Target: the response regulator receiver domain-containing protein from Ohtaekwangia: MTKKIMVVEDTPDLLQHVTDFLTMEGYDVEPCANGHEAYKRLVYSIPDLIITDLLMPKLDGFALIEKIAQDKMMRNIPIAIFSAKPPHENEARALSLNVKAFIKKPCSLDDLHEVIKSILDK

Starting antibody Fv, with VH and VL each numbered sequentially: VH: DVQLVESGGGLVQPGGSRKLSCAASGFTSDYSIMHWVRQAPEMGLEWVAYIKVLNDIKYYGDTVKGRFTISRDNPKNTLFLQMTSLRSEDTAMYYCARYDFSEDDDSSLNVYWGQGTSVTVSS VL: NIMLTQSPSSLAVSAGERVTMSCKSTQSRNPVIYLPSFFAWYQQKPGQSPKLLIYWVSNRYSGVPDRFTGSGSGTDFTLTINSVQPEDLAVYYCHQFSDEVTFGGGTKLEIK

Computed backbone of the complex, before any changes:
Amino acid sequence: MTKKIMVVEDTPDLLQHVTDFLTMEGYDVEPCANGHEAYKRLVYSIPDLIITDLLMPKLDGFALIEKIAQDKMMRNIPIAIFSAKPPHENEARALSLNVKAFIKKPCSLDDLHEVIKSILDK
Amino acid sequence: DVQLVESGGGLVQPGGSRKLSCAASGFTSDYSIMHWVRQAPEMGLEWVAYIKVLNDIKYYGDTVKGRFTISRDNPKNTLFLQMTSLRSEDTAMYYCARYDFSEDDDSSLNVYWGQGTSVTVSS
Amino acid sequence: NIMLTQSPSSLAVSAGERVTMSCKSTQSRNPVIYLPSFFAWYQQKPGQSPKLLIYWVSNRYSGVPDRFTGSGSGTDFTLTINSVQPEDLAVYYCHQFSDEVTFGGGTKLEIK
């Protein structure tokens, strides 16, 4: 079964680069430019993993994650945060939600892939 | 303010079942994480399971996975532990604990523990 | 799986002495990847439920005397009691919470 990954990133070049890499690794990738677009797609399609930035226009990353947590169909989707922000400022919030990892920008594609495998192969 | 009271312990035969309850008094946060933790006689603390209130996500310790089920009843502010296929090594004092995180202050925390309920698995 | 190893397993000191105990996590650190985690110290006196002493590595919980100090980073964590009092007779557990929850094996403190 091909694993489906939603990637939420407001930097177009980075979104494309991550999308291309994960597609080449065999994942079914749904790229989204912001949290509002991501939430709209989640109504119709549930991925196996969401990778999201925190600082985004319209609906930021934690606002997206909190909306997901309150929806019975979405609340079990594992989430990885891919952000330049230090994780220590958000750890209490992450612990009460379904956040599986903070991934610091910049990171190598190999490190990103290892995290994804560790979340999905459970 | 907040008090946790466990009940439902007692003597049970190996292979048997038992359901523990933890009743909470006082107001509780939607950002709470509720735990069962056990302590065998003269042993250390062992985590059993937790449930996140906001999203109902559940996690289990390896020694109980597949045999125990954590659940809650929102209207009654009650946490449960359904135990099945009980073994002698499940003999312990069972505590419930509640971690209340603040929505507005990431450093704020309130932690509550009950007094425990004893489960003895013996033929 | 994350394991917490506490040392020493027990110690006895005189009242007024400084005590240090350690907790080591087997969790591998990746400088790019951070797991959401919560690290704490618990005190358990004979016949009582555990009581939280220190959370987020170094924050004293409400009502905890300032003689208790938590520190550490990475995989190495320390609890220090600067001037041990007779009422500090207890077992002390380190505790880490992420997806999994782990307690250390405990350090038993006795007062001579």

All structures and binding outcomes here are computed predictions, not measurements.

## Candidate 1

The swaps are VH N to T at position 55, VH D to S at position 106 and VL I to P at position 33. The old residues touch target A69/R75, A92 and D111/V115, respectively. Should we worry about binding?

Result: No, predicted binding is about unchanged, and the starting design remains the reference. VH S106 hydrogen-bonds to the target's E89 backbone, while VL loses D111 and its backbone bond to K104. Gains and losses may cancel.

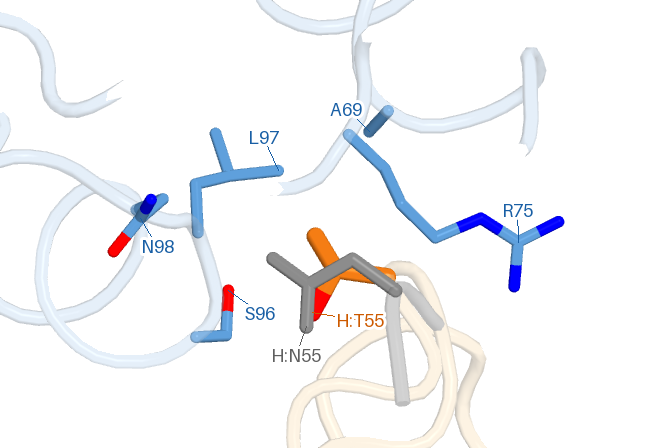
VH N to T at position 55 (old gray, new orange), near target A69, R75 and L97 (blue). The close-ups each come from a single predicted structure, whose polar contacts are dashed; the text counts only contacts that most of the models share.

## Candidate 2

VH takes Y to F at position 59 and D to G at position 105; VL takes Y to W at position 34. VH Y59 hydrogen-bonds to target K100, VH D105 has no stable partner, and VL Y34 rests against target P87 and F102. Is binding stronger or weaker?

Result: Stronger, as predicted by the model, and this becomes the reference. VL W34 keeps both partners and the backbone bond to target F102. VH F59 grazes target K100, and VH G105 grazes E89 and R93. A broader ring or a more flexible loop might help, but the contacts single out neither.

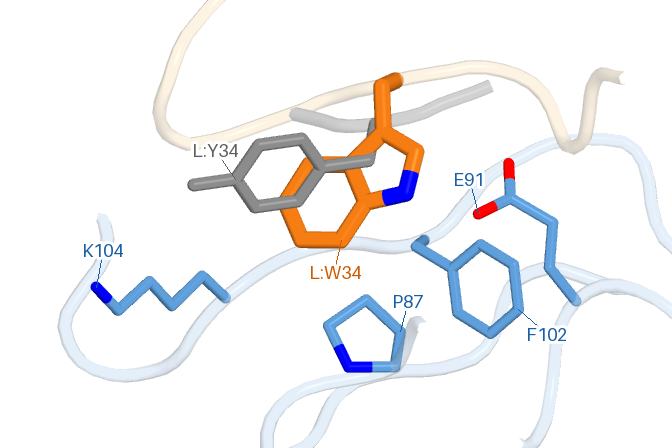
VL Y to W at position 34, near target P87 and F102.

## Candidate 3

VH takes F to Y at position 59 and G to E at position 105, both lightly engaged sites. VL takes I to V at position 33 and W to Y at position 34, replacing residues that meet target I103/D111/V115 and P87/F102. Is this beneficial?

Result: No, it is predicted to be detrimental. Neither new VH residue holds a contact, and VL V33 reaches only target V115. Reduced nonpolar coverage may contribute.

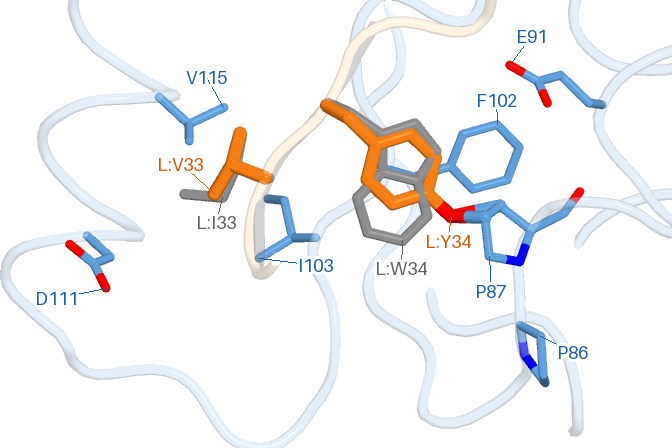
VL W to Y at position 34 and I to V at position 33, near target P87, F102 and V115.

## Candidate 4

VH F to S at position 59 replaces a ring grazing target K100. VL W to R at position 56 replaces one lying against target E91, A92 and L95. Is there cause for concern?

Result: Yes, binding is predicted to worsen. Neither replacement finds a lasting partner. Despite the nearby glutamate, arginine seems a poor substitute for tryptophan's flat surface.

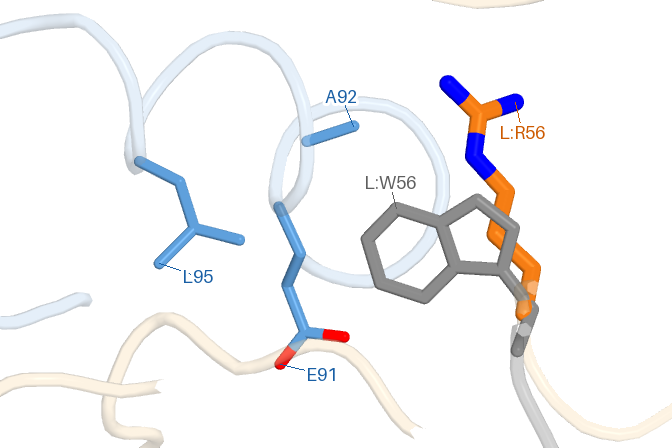
VL W to R at position 56, near target E91, A92 and L95.

## Candidate 5

VH E to P at position 103 alters a residue skimming target R93. VL I to F at position 33 alters one touching target I103, D111 and V115. Does this bind more or less strongly than the reference?

Result: More strongly in the prediction, so both swaps carry forward. VL F33 meets target I103, E114 and V115, while VH P103 still skims R93. The ring may cover this patch better, and proline may steady its loop.

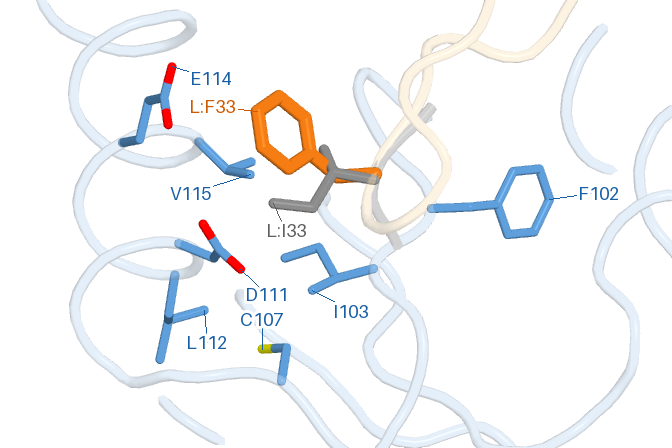
VL I to F at position 33, near target I103, E114 and V115.

## Candidate 6

VH takes K to R at position 52 and F to Q at position 59. The lysine hydrogen-bonds to the target backbone at L95 and L97; the phenylalanine brushes K100. Does the pair help?

Result: No, modelled binding suffers. VH R52 bonds to target L95, S96 and N98, but VH Y31 and I33 lose packing against S96, and VH L54 leaves L97. The bulkier arginine may unsettle its neighbors.

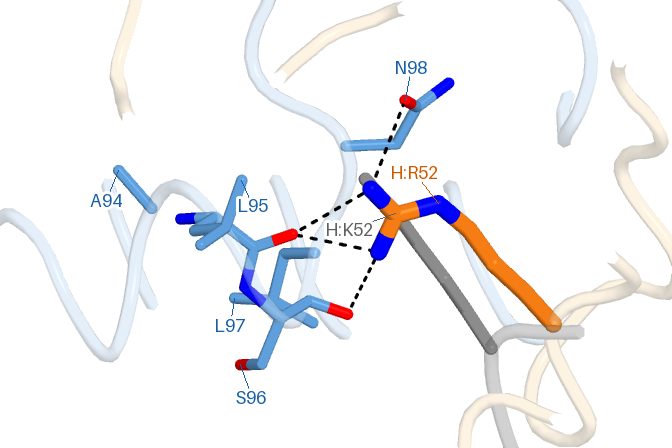
VH K to R at position 52, near target L95, S96, L97 and N98.

## Candidate 7

VL takes W to Q at position 34, L to I at position 35 and P to I at position 36. The old residues contact target P87/F102, K100 and A94/L95/V99/F102, respectively. Should we fear for binding?

Result: Yes, it is predicted to worsen greatly. VL Q34 keeps the backbone bond to target F102, but neither it nor VL I36 packs against that residue, and VL S37 loses its bond to E91. In this pose, the loop seems to gain little in return.

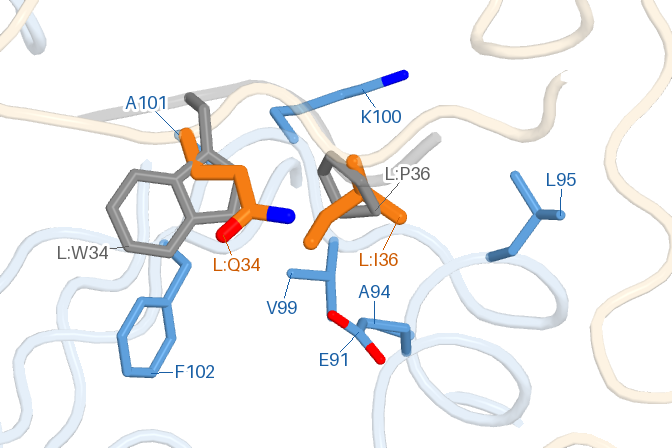
VL P to I at position 36 and W to Q at position 34, near target E91, L95 and F102.

## Candidate 8

VH takes Y to W at position 31 and L to T at position 54, sites touching target E66/S96 and A69/L97. VL takes R to M at position 29, which lacks a partner, and P to H at position 36, which sits against target A94, L95, V99 and F102. Stronger or weaker?

Result: Much weaker, by prediction. No reliable pose emerges, so contacts cannot explain the drop.

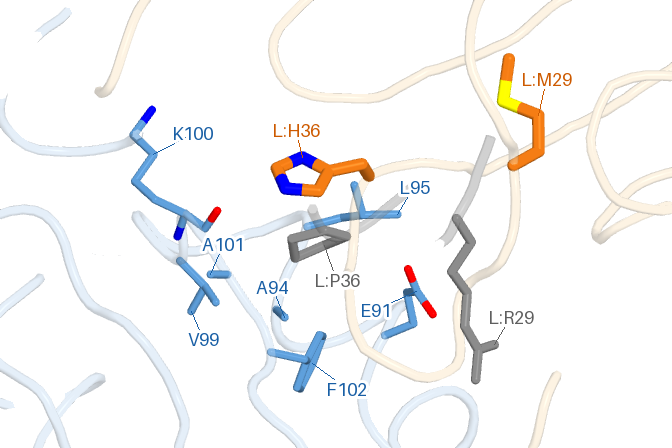
VL P to H at position 36 and R to M at position 29, overlaid on the reference pose with target L95, V99 and F102.

## Candidate 9

VH takes L to V at position 54, beside target A69/L97. VL takes F to L at position 33, S to N at position 37 and F to W at position 38. These VL sites respectively touch target I103/E114/V115, bond to E91 and brush L95. Is this an improvement?

Result: No, computed binding declines. VH V54 keeps its partners and VL W38 settles against target L95, but VL L33 misses E114 and VL N37 lacks the E91 bond. Those losses may outweigh new bonds to target K104 and S83.

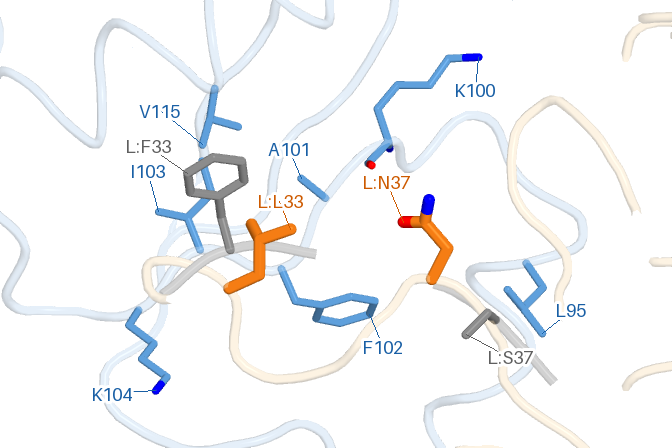
VL F to L at position 33 and S to N at position 37, near target L95, I103 and V115.

## Candidate 10

VH takes L to W at position 54, F to Y at position 101 and G to Q at position 105. The old residues meet target A69/L97, A92/L95 and, faintly, E89/N90/R93. VL takes S to I at position 37, whose backbone bonds to target E91. Should this worry us?

Result: Yes, predicted binding falls sharply. Four larger side chains might crowd the interface, but without a dependable pose that is a guess.

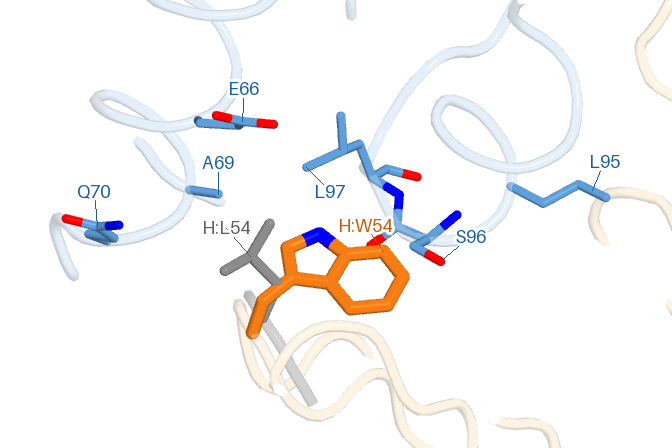
VH L to W at position 54, overlaid on the reference pose with target A69, Q70 and L97.

## Candidate 11

VH L to I at position 54 alters the contact with target A69/L97, and VL P to I at position 36 alters that with A94/L95/V99/F102. Is binding tighter or looser?

Result: Looser, the model predicts. Both sites keep their partners, and VL I36 adds a backbone bond to target K100. However, VL F33, L35 and S37 lose contacts with target E114, K100 and E91, suggesting that proline supports the loop in this pose.

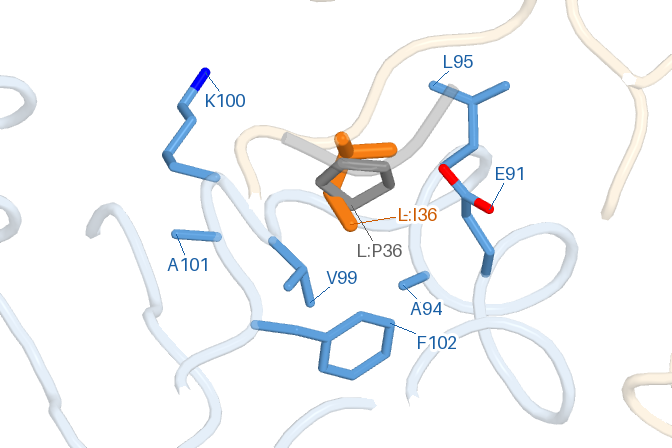
VL P to I at position 36, near target E91, L95, K100 and F102.

## Candidate 12

VH takes Y to H at position 31 and F to Y at position 101, sites contacting target E66/S96 and A92/L95. VL takes S to N at position 37, which bonds to target E91. Do these swaps aid engagement?

Result: No, they are predicted to hinder it. Most contacts survive, but VH H31 lacks tyrosine's hydrogen bond to target E66, a possible cause.

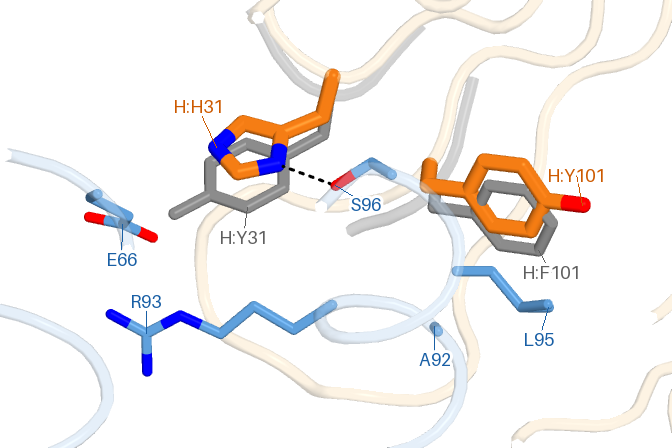
VH Y to H at position 31 and F to Y at position 101, near target E66, A92, L95 and S96.

## Candidate 13

VH takes D to K at position 30, which has no regular partner, and K to Q at position 52, which bonds to target L95/L97. VL takes W to Q at position 34 and P to I at position 36, both against target F102 and its surroundings. Could this wreck binding?

Result: No, predicted binding improves greatly, giving a new reference. VH K30 forms a salt bridge with target E66, and VH Q52 keeps the L97 bond. VL Q34 retains only its backbone bond to target F102, while VL I36 disengages.

Both VL swaps also appear in the much weaker candidate 7, so context matters. Placing a positive charge near target E66 may favor a pose that leans more on VH, though no candidate isolates that swap.

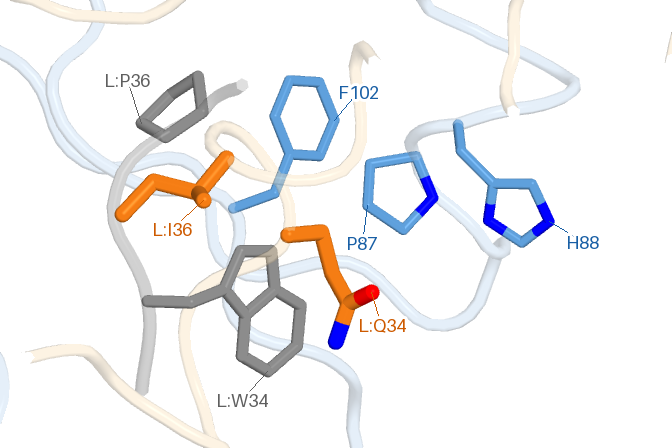
VL P to I at position 36 and W to Q at position 34, with the old binder overlaid on the new pose near target P87, H88 and F102.

## Candidate 14

VH S to P at position 107 replaces a residue sharing a backbone bond with target E89. VL F to G at position 33 removes a ring resting on target V115. Is the variant stronger or weaker?

Result: Weaker, by computation. VH P107 touches target E89 without that bond, and VH D106 loses its backbone bonds to N90 and A92. VL G33 only skims the surface. Proline's missing amide hydrogen and the lost ring could both contribute.

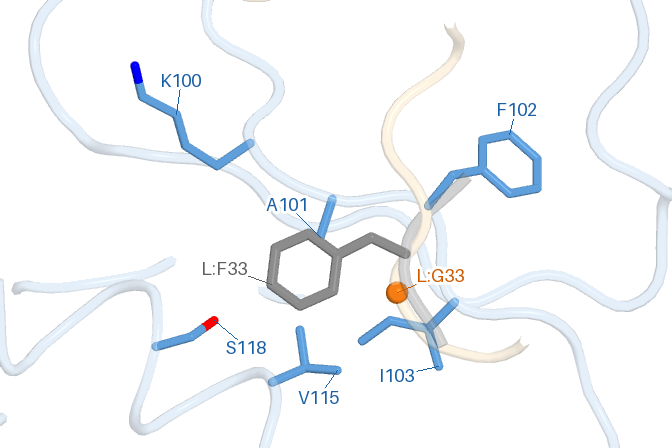
VL F to G at position 33, near target A101, F102 and V115.

## What this target wants

Candidate 13, which builds on candidates 2 and 5, is the overall best and is predicted to bind far better than the start: VH: DVQLVESGGGLVQPGGSRKLSCAASGFTSKYSIMHWVRQAPEMGLEWVAYIQVLNDIKFYGDTVKGRFTISRDNPKNTLFLQMTSLRSEDTAMYYCARYDFSPDGDSSLNVYWGQGTSVTVSS VL: NIMLTQSPSSLAVSAGERVTMSCKSTQSRNPVFQLISFFAWYQQKPGQSPKLLIYWVSNRYSGVPDRFTGSGSGTDFTLTINSVQPEDLAVYYCHQFSDEVTFGGGTKLEIK

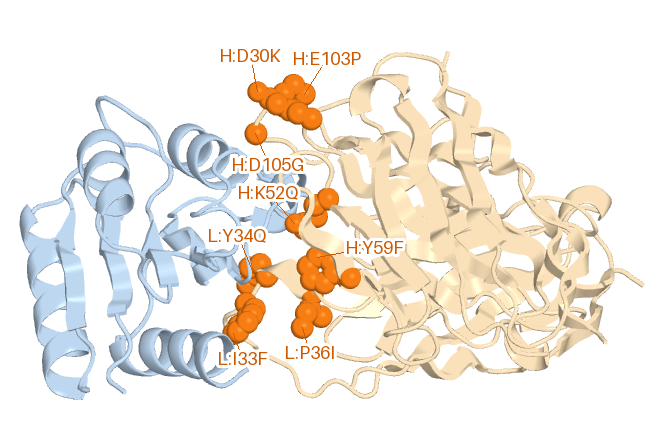
The final complex, with the target pale blue, the binder pale orange and side chains differing from the start as orange spheres.

The predictions favor aromatic side chains around target L95, supplied by VH F101 and VL F38, W56 and F97. Target E66 suits a positive charge and a hydrogen-bond donor, VH K30 and Y31, while target K100 pairs with acidic VL D99. Nonpolar VH L54 covers target A69, and VL F33 covers V115, although an early proline at that VL site is tolerated alongside other swaps.

Backbone bonds also carry the modelled interface: VH D106 and S107 hold target E89, N90 and A92, VH Q52 reaches the L97 backbone, and VL Q34 pairs with target F102.

The predictions discourage arginine at VH 52 or VL 56, histidine at VH 31, proline at VH 107 and glycine at VL 33. The best choices at VL 34 and 36 appear to depend on the pose. Every candidate combines swaps, so each of these preferences remains an inference.